# Side-chain substitutions in a minibinder for a MerR family regulator

The target was a MerR family transcriptional regulator from Lactobacillaceae.

Target sequence: MNIKEASERTGVSSAAIRYYEKEGLIPSIDRTENGNRDIDDRILRRIRFATQMRAAGMTIENLRRYIQLFDAQEDNTKEQIALLKTQLAEMEEKRDDLQSAIDHLKYKLDHFYDHMETTEEELREIERQHAAQVDNESNATDDEFKY

Starting binder sequence: SNESPEEEQARKDRIMSLLIIFDSLIARIRAKPELDQDLVAQARVTVDKLEGLGFEDPDDLRDLLASVMAAF

Predicted complex (target, then binder):
Amino acid sequence: MNIKEASERTGVSSAAIRYYEKEGLIPSIDRTENGNRDIDDRILRRIRFATQMRAAGMTIENLRRYIQLFDAQEDNTKEQIALLKTQLAEMEEKRDDLQSAIDHLKYKLDHFYDHMETTEEELREIERQHAAQVDNESNATDDEFKY
Amino acid sequence: SNESPEEEQARKDRIMSLLIIFDSLIARIRAKPELDQDLVAQARVTVDKLEGLGFEDPDDLRDLLASVMAAF
């Protein structure tokens, strides 16, 4: 299929597909007689995998390294597993951080009005203190008490 | 360029992240029954950021956005 059809099937723009090829995130794509890219189902699966892993936060460096291990002719199963386990742990940490932020927002929503009530009491106290201070200024003999 | 390997890697990561954001914005624009001008504005800003990072195909993305808008 051509790059436009591959773009429609994957939801990945033709510009992004060219960038994936340039950065070694998918194999070099075969060309037709006219020089147009000829994309097969293997390349579509690679485009989808690269997009999914990047959306999940995998760096381009780690994604390229995984692709190089996967395409290598030697047995490197332990290295592939180690890289994927590291990526999984990073994704789990991000999930936990997001969960903490969600819990914090839930707490703020549950206690939204508690802060407003306290602020009103603080303002009333400031107003009482200001009124008392004005009365002291209008009566100079009360200032002798401070001595 | 005087870009370090770490800076180059971060720039490439940012380019790919913005490409994914752009493709998501296109999908969201297509999913709406009417043209959402806020999503269009976000897509344009995303292409401008890509261009500022040295992405070589910004006009291809602008052409795609124009084609998607024309379908409404």

All structures and outcomes described here came from computation, and none was measured in an experiment.

## Round 1: D13L, M16F, F55K and L61Q

Binder D13 hydrogen-bonded to target R54 and I60, while M16 nestled among target Y20, L25, R54 and I60. Binder F55 and L61 both lay against target A15, with F55 also reaching Y19. Replacing all four was predicted to destabilize the complex severely. The variant could not be placed reliably and no single substitution could be blamed, although polar and nonpolar contacts were probably both disrupted.

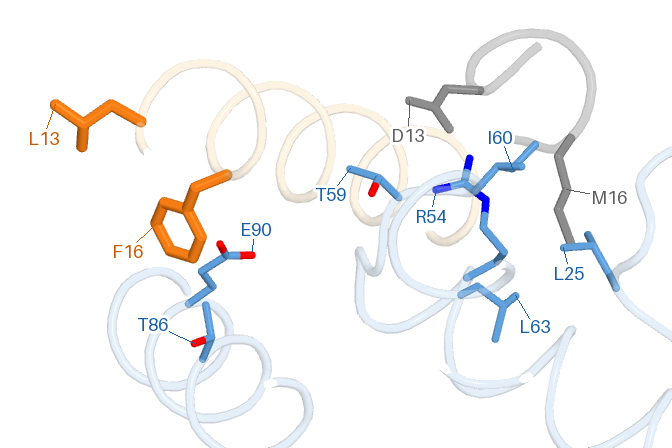
M16F and D13L overlaid on the parent's pose near target L25, R54, I60 and L63, with old side chains gray, new ones orange and target residues blue. Each close-up shows one of several predicted models, with close polar atoms joined by dashes; the text goes by what most predictions agree on, which may be fewer bonds.

## Round 2: D23A

Binder D23, in helix 1, rested against target V12 and S13 and hydrogen-bonded to both the backbone and side chain of S13. With alanine there, the modelled interaction became far weaker, and no dependable binding mode remained. A carboxylate can accept hydrogen bonds from a backbone amide and a hydroxyl at once, whereas a methyl group accepts none, so the substitution probably removed an anchor.

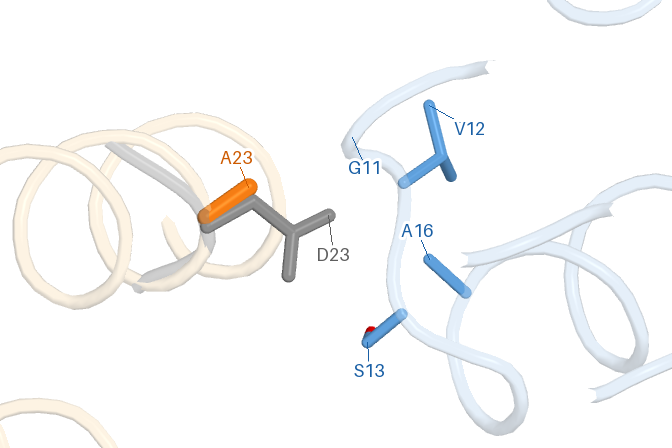
D23A superimposed on the parent's pose, beside target G11, V12, S13 and A16.

## Round 3: E8S

Binder E8, also in helix 1, had no lasting contact with the target. The serine variant scored about level with the parent and was not kept. Serine found no steady partner either, suggesting that this position lay outside the interface.

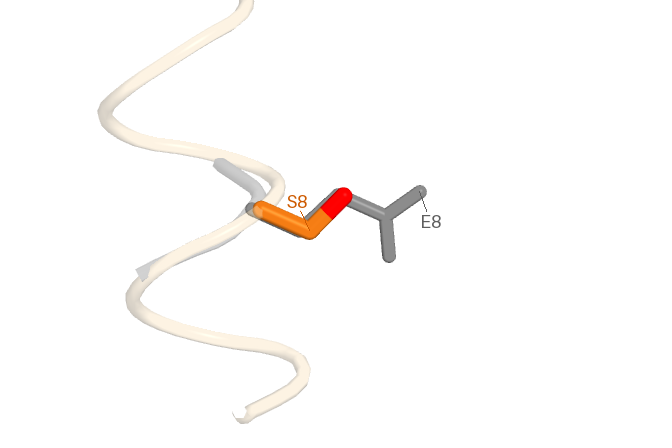
E8S, with no target residue near enough to be drawn.

## Round 4: D13S, D23L, F55D and L61R

These substitutions replaced the binder aspartates bonded to target R54, I60 and S13, along with the nonpolar residues covering target A15. By the model, the variant was much less likely to bind. Its position on the target was uncertain. Losing binder D23 might have sufficed, given round 2, but bringing charges to a nonpolar patch could have added to the cost.

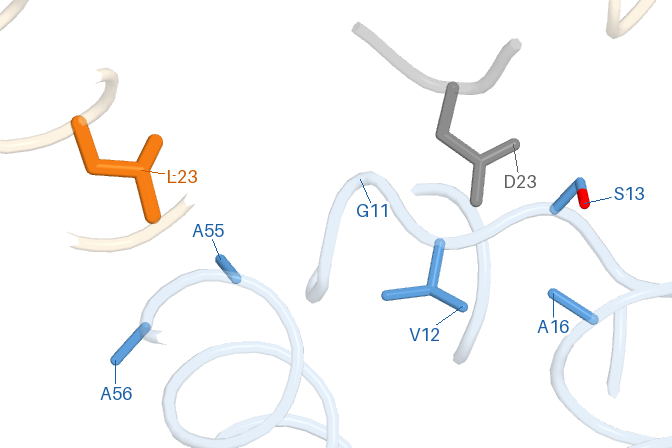
D23L laid onto the parent's pose, near target V12, S13 and A16.

## Round 5: Q9E and D13E

Binder Q9 only grazed target E61, and binder D13 hydrogen-bonded to target R54 and I60. Glutamate at both positions left the modelled interaction essentially unchanged, so the parent stayed. Binder E9 formed a salt bridge with target R64, while E13 kept the hydrogen bonds, paired with target R54 and leaned on T59 and I60. These additions may only have repaid the cost of desolvating and ordering flexible, charged side chains.

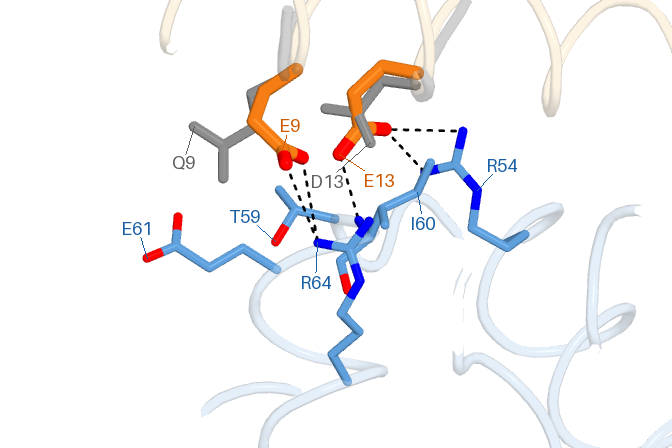
D13E and Q9E with target R54, T59, I60, E61 and R64.

## Round 6: M16E

Binder M16 occupied the pocket lined by target Y20, L25, R54 and I60. The glutamate variant scored far below the parent. Binder E16 hydrogen-bonded to target Y20 and formed a salt bridge with R54, but no longer engaged L25, and the hydrogen bonds from binder D13 and S17 to the target disappeared. The largely nonpolar pocket probably accommodated a charge poorly, and the carboxylate may have drawn target R54 away from its other partners.

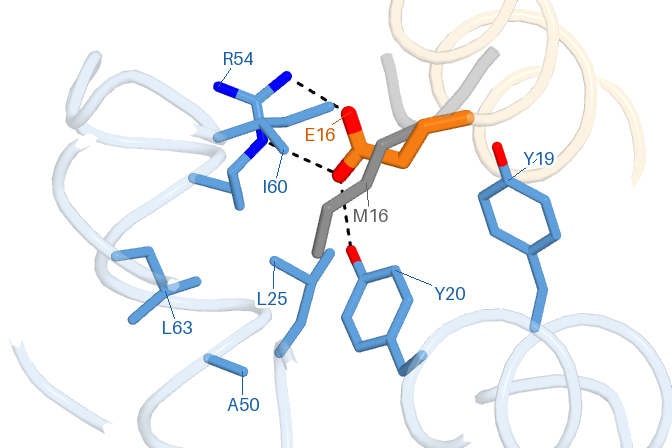
M16E among target Y20, L25, R54, I60 and L63.

## Round 7: K12I

Binder K12 lay against target E23 and formed a salt bridge with it, but also sat near the positive charge of target R64. Isoleucine was predicted to stabilize the complex, and this variant became the parent.

Binder I12 contacted target E23 and I60, and binder M16 now reached target L63. Binder D13 lost its hydrogen bond to target I60, and binder I20 its packing against target R54. Added nonpolar contact and relief from repulsion apparently outweighed these losses and that of the salt bridge.

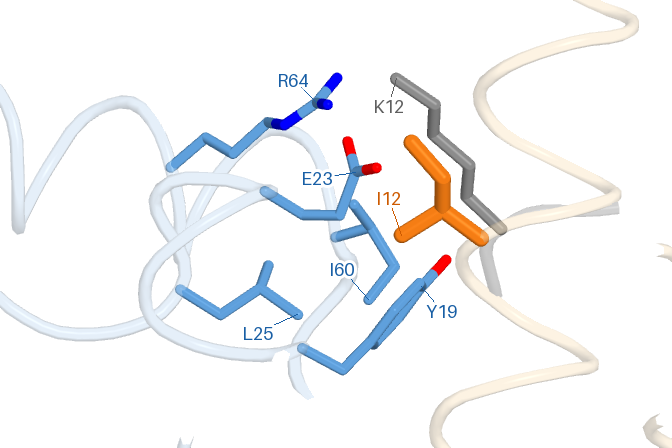
K12I with target Y19, E23, I60 and R64.

## Round 8: I12A

Binder I12, newly settled against target E23 and I60, was trimmed to alanine. The modelled interaction weakened, and isoleucine was retained. Alanine merely brushed target Y19, E23, I60 and R64, although binder I20 regained its contact with target R54. Position 12 seemed to need a side chain long enough to reach the target surface.

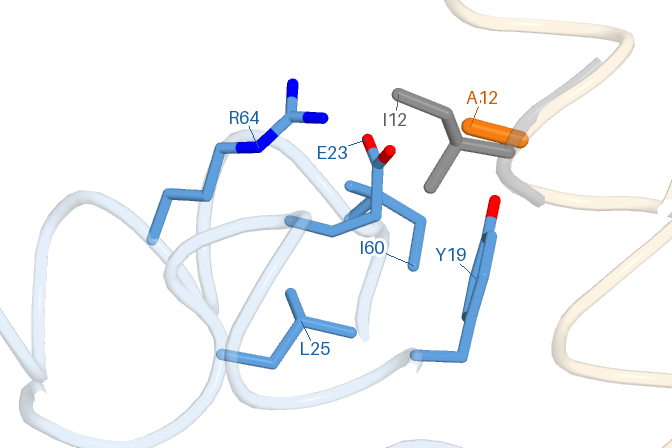
I12A with target Y19, E23, I60 and R64.

## Round 9: D23K

Lysine replaced binder D23, reversing the charge that faced target V12 and S13. The substitution was expected to hurt badly, and no trustworthy arrangement of the complex emerged. Like alanine, a charged lysine side chain cannot accept hydrogen bonds, so both results pointed to a need for an acceptor at target S13.

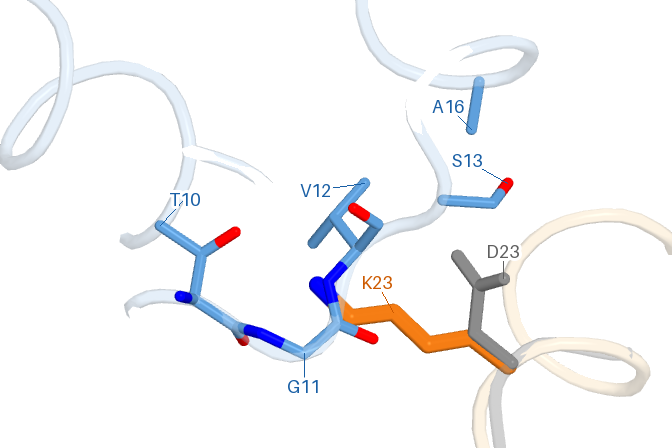
D23K overlaid on the parent's pose, near target G11, V12, S13 and A16.

## Round 10: Q9E and P58A

In this parent, binder Q9 rested on target I60 and E61, while binder P58, in helix 3, had no stable target contact. The double substitution scored above the parent and was carried forward.

Binder E9 kept those contacts and gained a hydrogen bond to the backbone of target E61, despite their like charges. Binder A58 stayed clear of the target. The new bond may have helped, or removing proline may have eased the local backbone geometry, but the two effects were not separated.

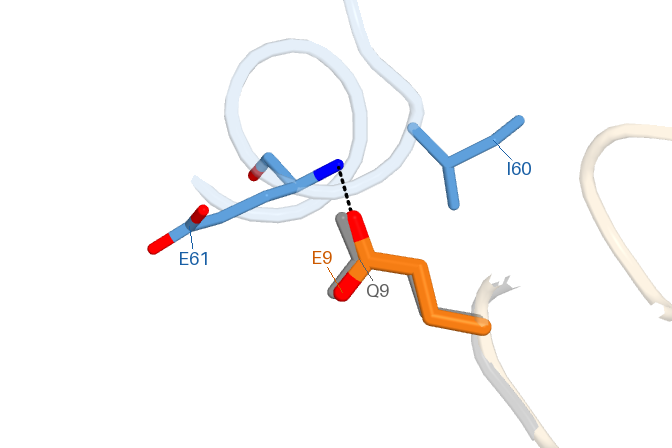
Q9E beside target I60 and E61.

## Round 11: D13E, D23I, E56P and L64F

Binder D13 now formed a salt bridge with target R54, and binder E56, in a loop, paired with target K22. Binder D23 held target S13, which binder L64 only skimmed. Together the substitutions made binding much less likely, by the model, and left no reliable structure to inspect. Losing the carboxylate at position 23 was a plausible cause, though proline could also have distorted the loop.

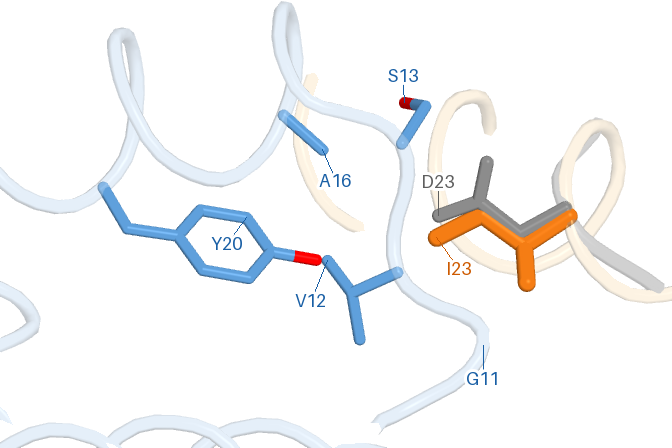
D23I superimposed on the parent's pose, near target V12, S13, A16 and Y20.

## Round 12: S17D

Binder S17 hydrogen-bonded to target R54. Aspartate in its place was predicted to destabilize the complex, and the parent was kept. Binder D17 made a salt bridge with the same arginine, but binder M16 lost contact with target I60. In this background, the new ion pair may have come at the expense of the neighbouring pocket.

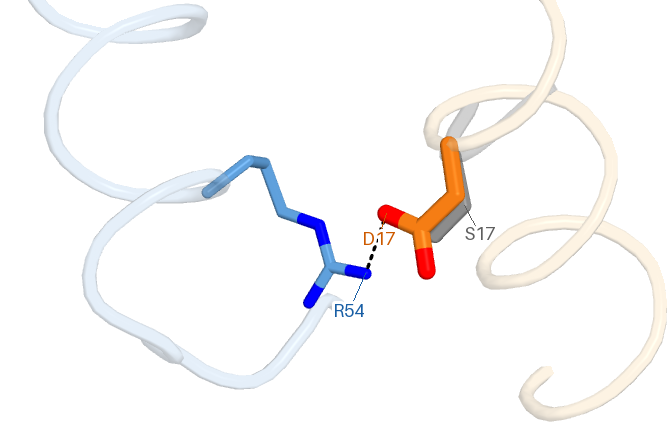
S17D next to target R54.

## Round 13: I12R, D23Y, F55Y and L64K

Binder I12 touched target E23 and I60, and binder F55 covered target A15 and Y19. At target S13, binder D23 made hydrogen bonds and L64 a glancing contact. The variant with all four replaced scored far below the parent and had no well-defined placement. A bulky tyrosine probably could not reproduce the aspartate's bonding geometry, but the other substitutions may have contributed.

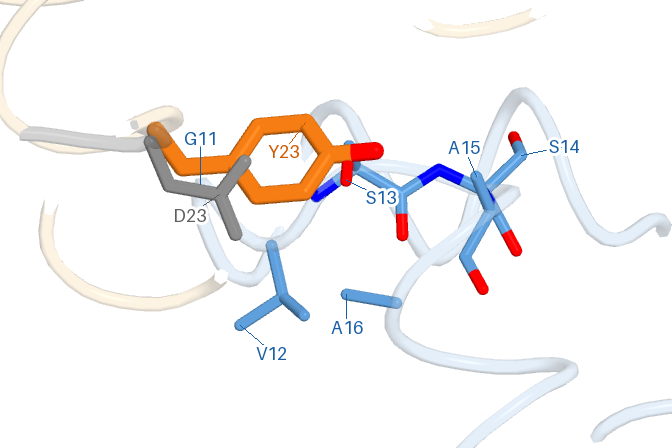
D23Y laid onto the parent's pose, beside target V12, S13, S14, A15 and A16.

## Round 14: E56Q

Glutamine removed the charge from binder E56, the salt-bridge partner of target K22. This was expected neither to help nor to hurt appreciably, and glutamate stayed. Binder Q56 made no persistent target contact, so the bridge appeared to be worth little, as is common for ion pairs exposed to water.

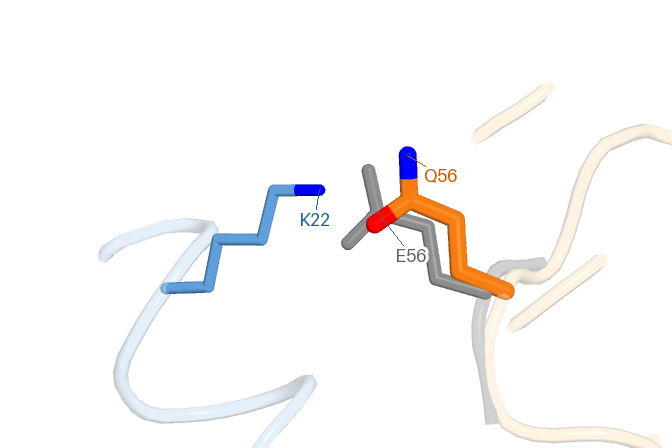
E56Q near target K22.

## Round 15: E9W, I12L, M16Y and I20Y

Binder E9, I12 and M16 all contacted target I60, with M16 filling the pocket between target Y20, L25, A50, R54 and L63. Binder I20 lightly touched target Y20, T51 and R54. The four substitutions made the modelled interaction far weaker, and the variant could not be positioned with confidence. Three new aromatic rings may have overcrowded this face of helix 1, although none was tested alone.

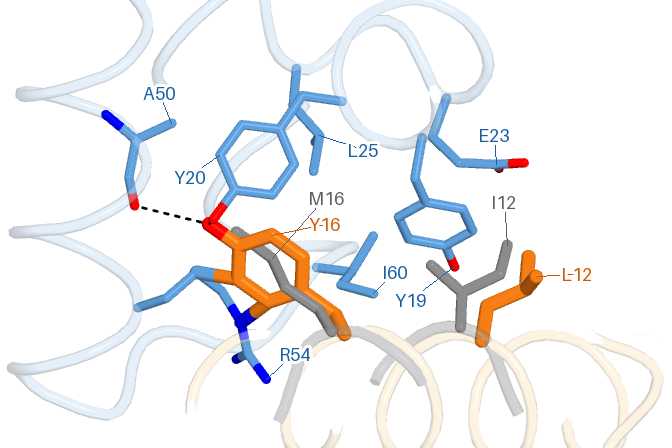
M16Y and I12L overlaid on the parent's pose, among target Y20, E23, L25, R54 and I60.

## Round 16: I12K, D13E, S17D and A58V

Binder I12 lay against target E23 and I60, binder D13 and S17 both bonded to target R54, and binder A58 had no steady partner. The combination was predicted to stabilize the complex and replaced the parent.

Binder K12 recovered its salt bridge with target E23 and made a backbone hydrogen bond to target Y19, though it again approached R64. Binder E9 moved off target I60 and away from the charge of E61 to pair with R64. Binder E13 and D17 both formed salt bridges with target R54, against which binder I20 packed again. E13 also contacted target T59 and hydrogen-bonded to the I60 backbone.

Lysine at 12 and aspartate at 17 had each been the poorer choice earlier, so their value seemed to depend on their neighbours. Binder E9 may have offset the repulsion between the lysine and target R64, and the longer E13 may have let D17 engage without disturbing M16. No substitution could be credited individually.

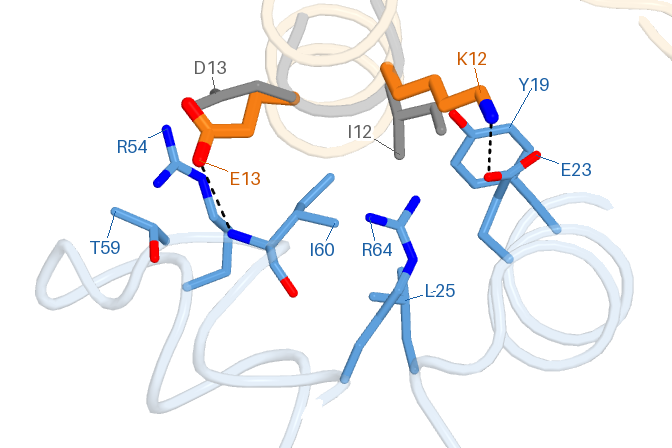
I12K and D13E with target Y19, E23, R54, T59, I60 and R64.

## The resulting design and what the target favored

The round 16 variant was the best overall and scored far above the starting design, from which it differed by Q9E, D13E, S17D and P58V.

Final binder sequence: SNESPEEEEARKERIMDLLIIFDSLIARIRAKPELDQDLVAQARVTVDKLEGLGFEDVDDLRDLLASVMAAF

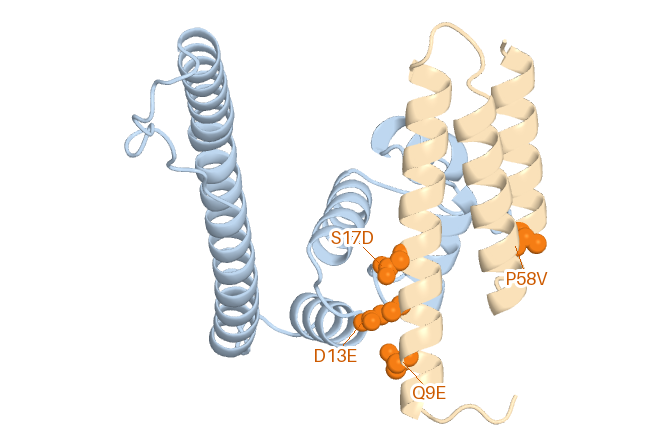
The whole final complex, with the target pale blue, the binder pale orange and side chains that differ from the start as orange spheres.

The predictions favored two anchors on binder helix 1: aspartate at 23 to accept hydrogen bonds from target S13, and a flexible, nonpolar methionine at 16 in the pocket around target Y20, L25 and I60. Nonpolar binder I15, L19, F55 and L61 covered the patch formed by target A15, A16 and Y19, while binder D57 and D60 paired with target R18, but none of these was varied alone.

Acidic residues at binder 9, 13 and 17, facing target R64 and R54, were favored as a set alongside K12 and V58. In an earlier background, isoleucine at 12 was preferred to both lysine and alanine. Binder positions 8 and 56 tolerated neutral polar replacements.

The predictions argued against replacing binder D23, burying an acid at 16, shortening 12 to alanine or loading helix 1 with several aromatic residues at once. An extra salt bridge was not enough to improve predicted binding, particularly where it cost nearby packing or hydrogen bonds.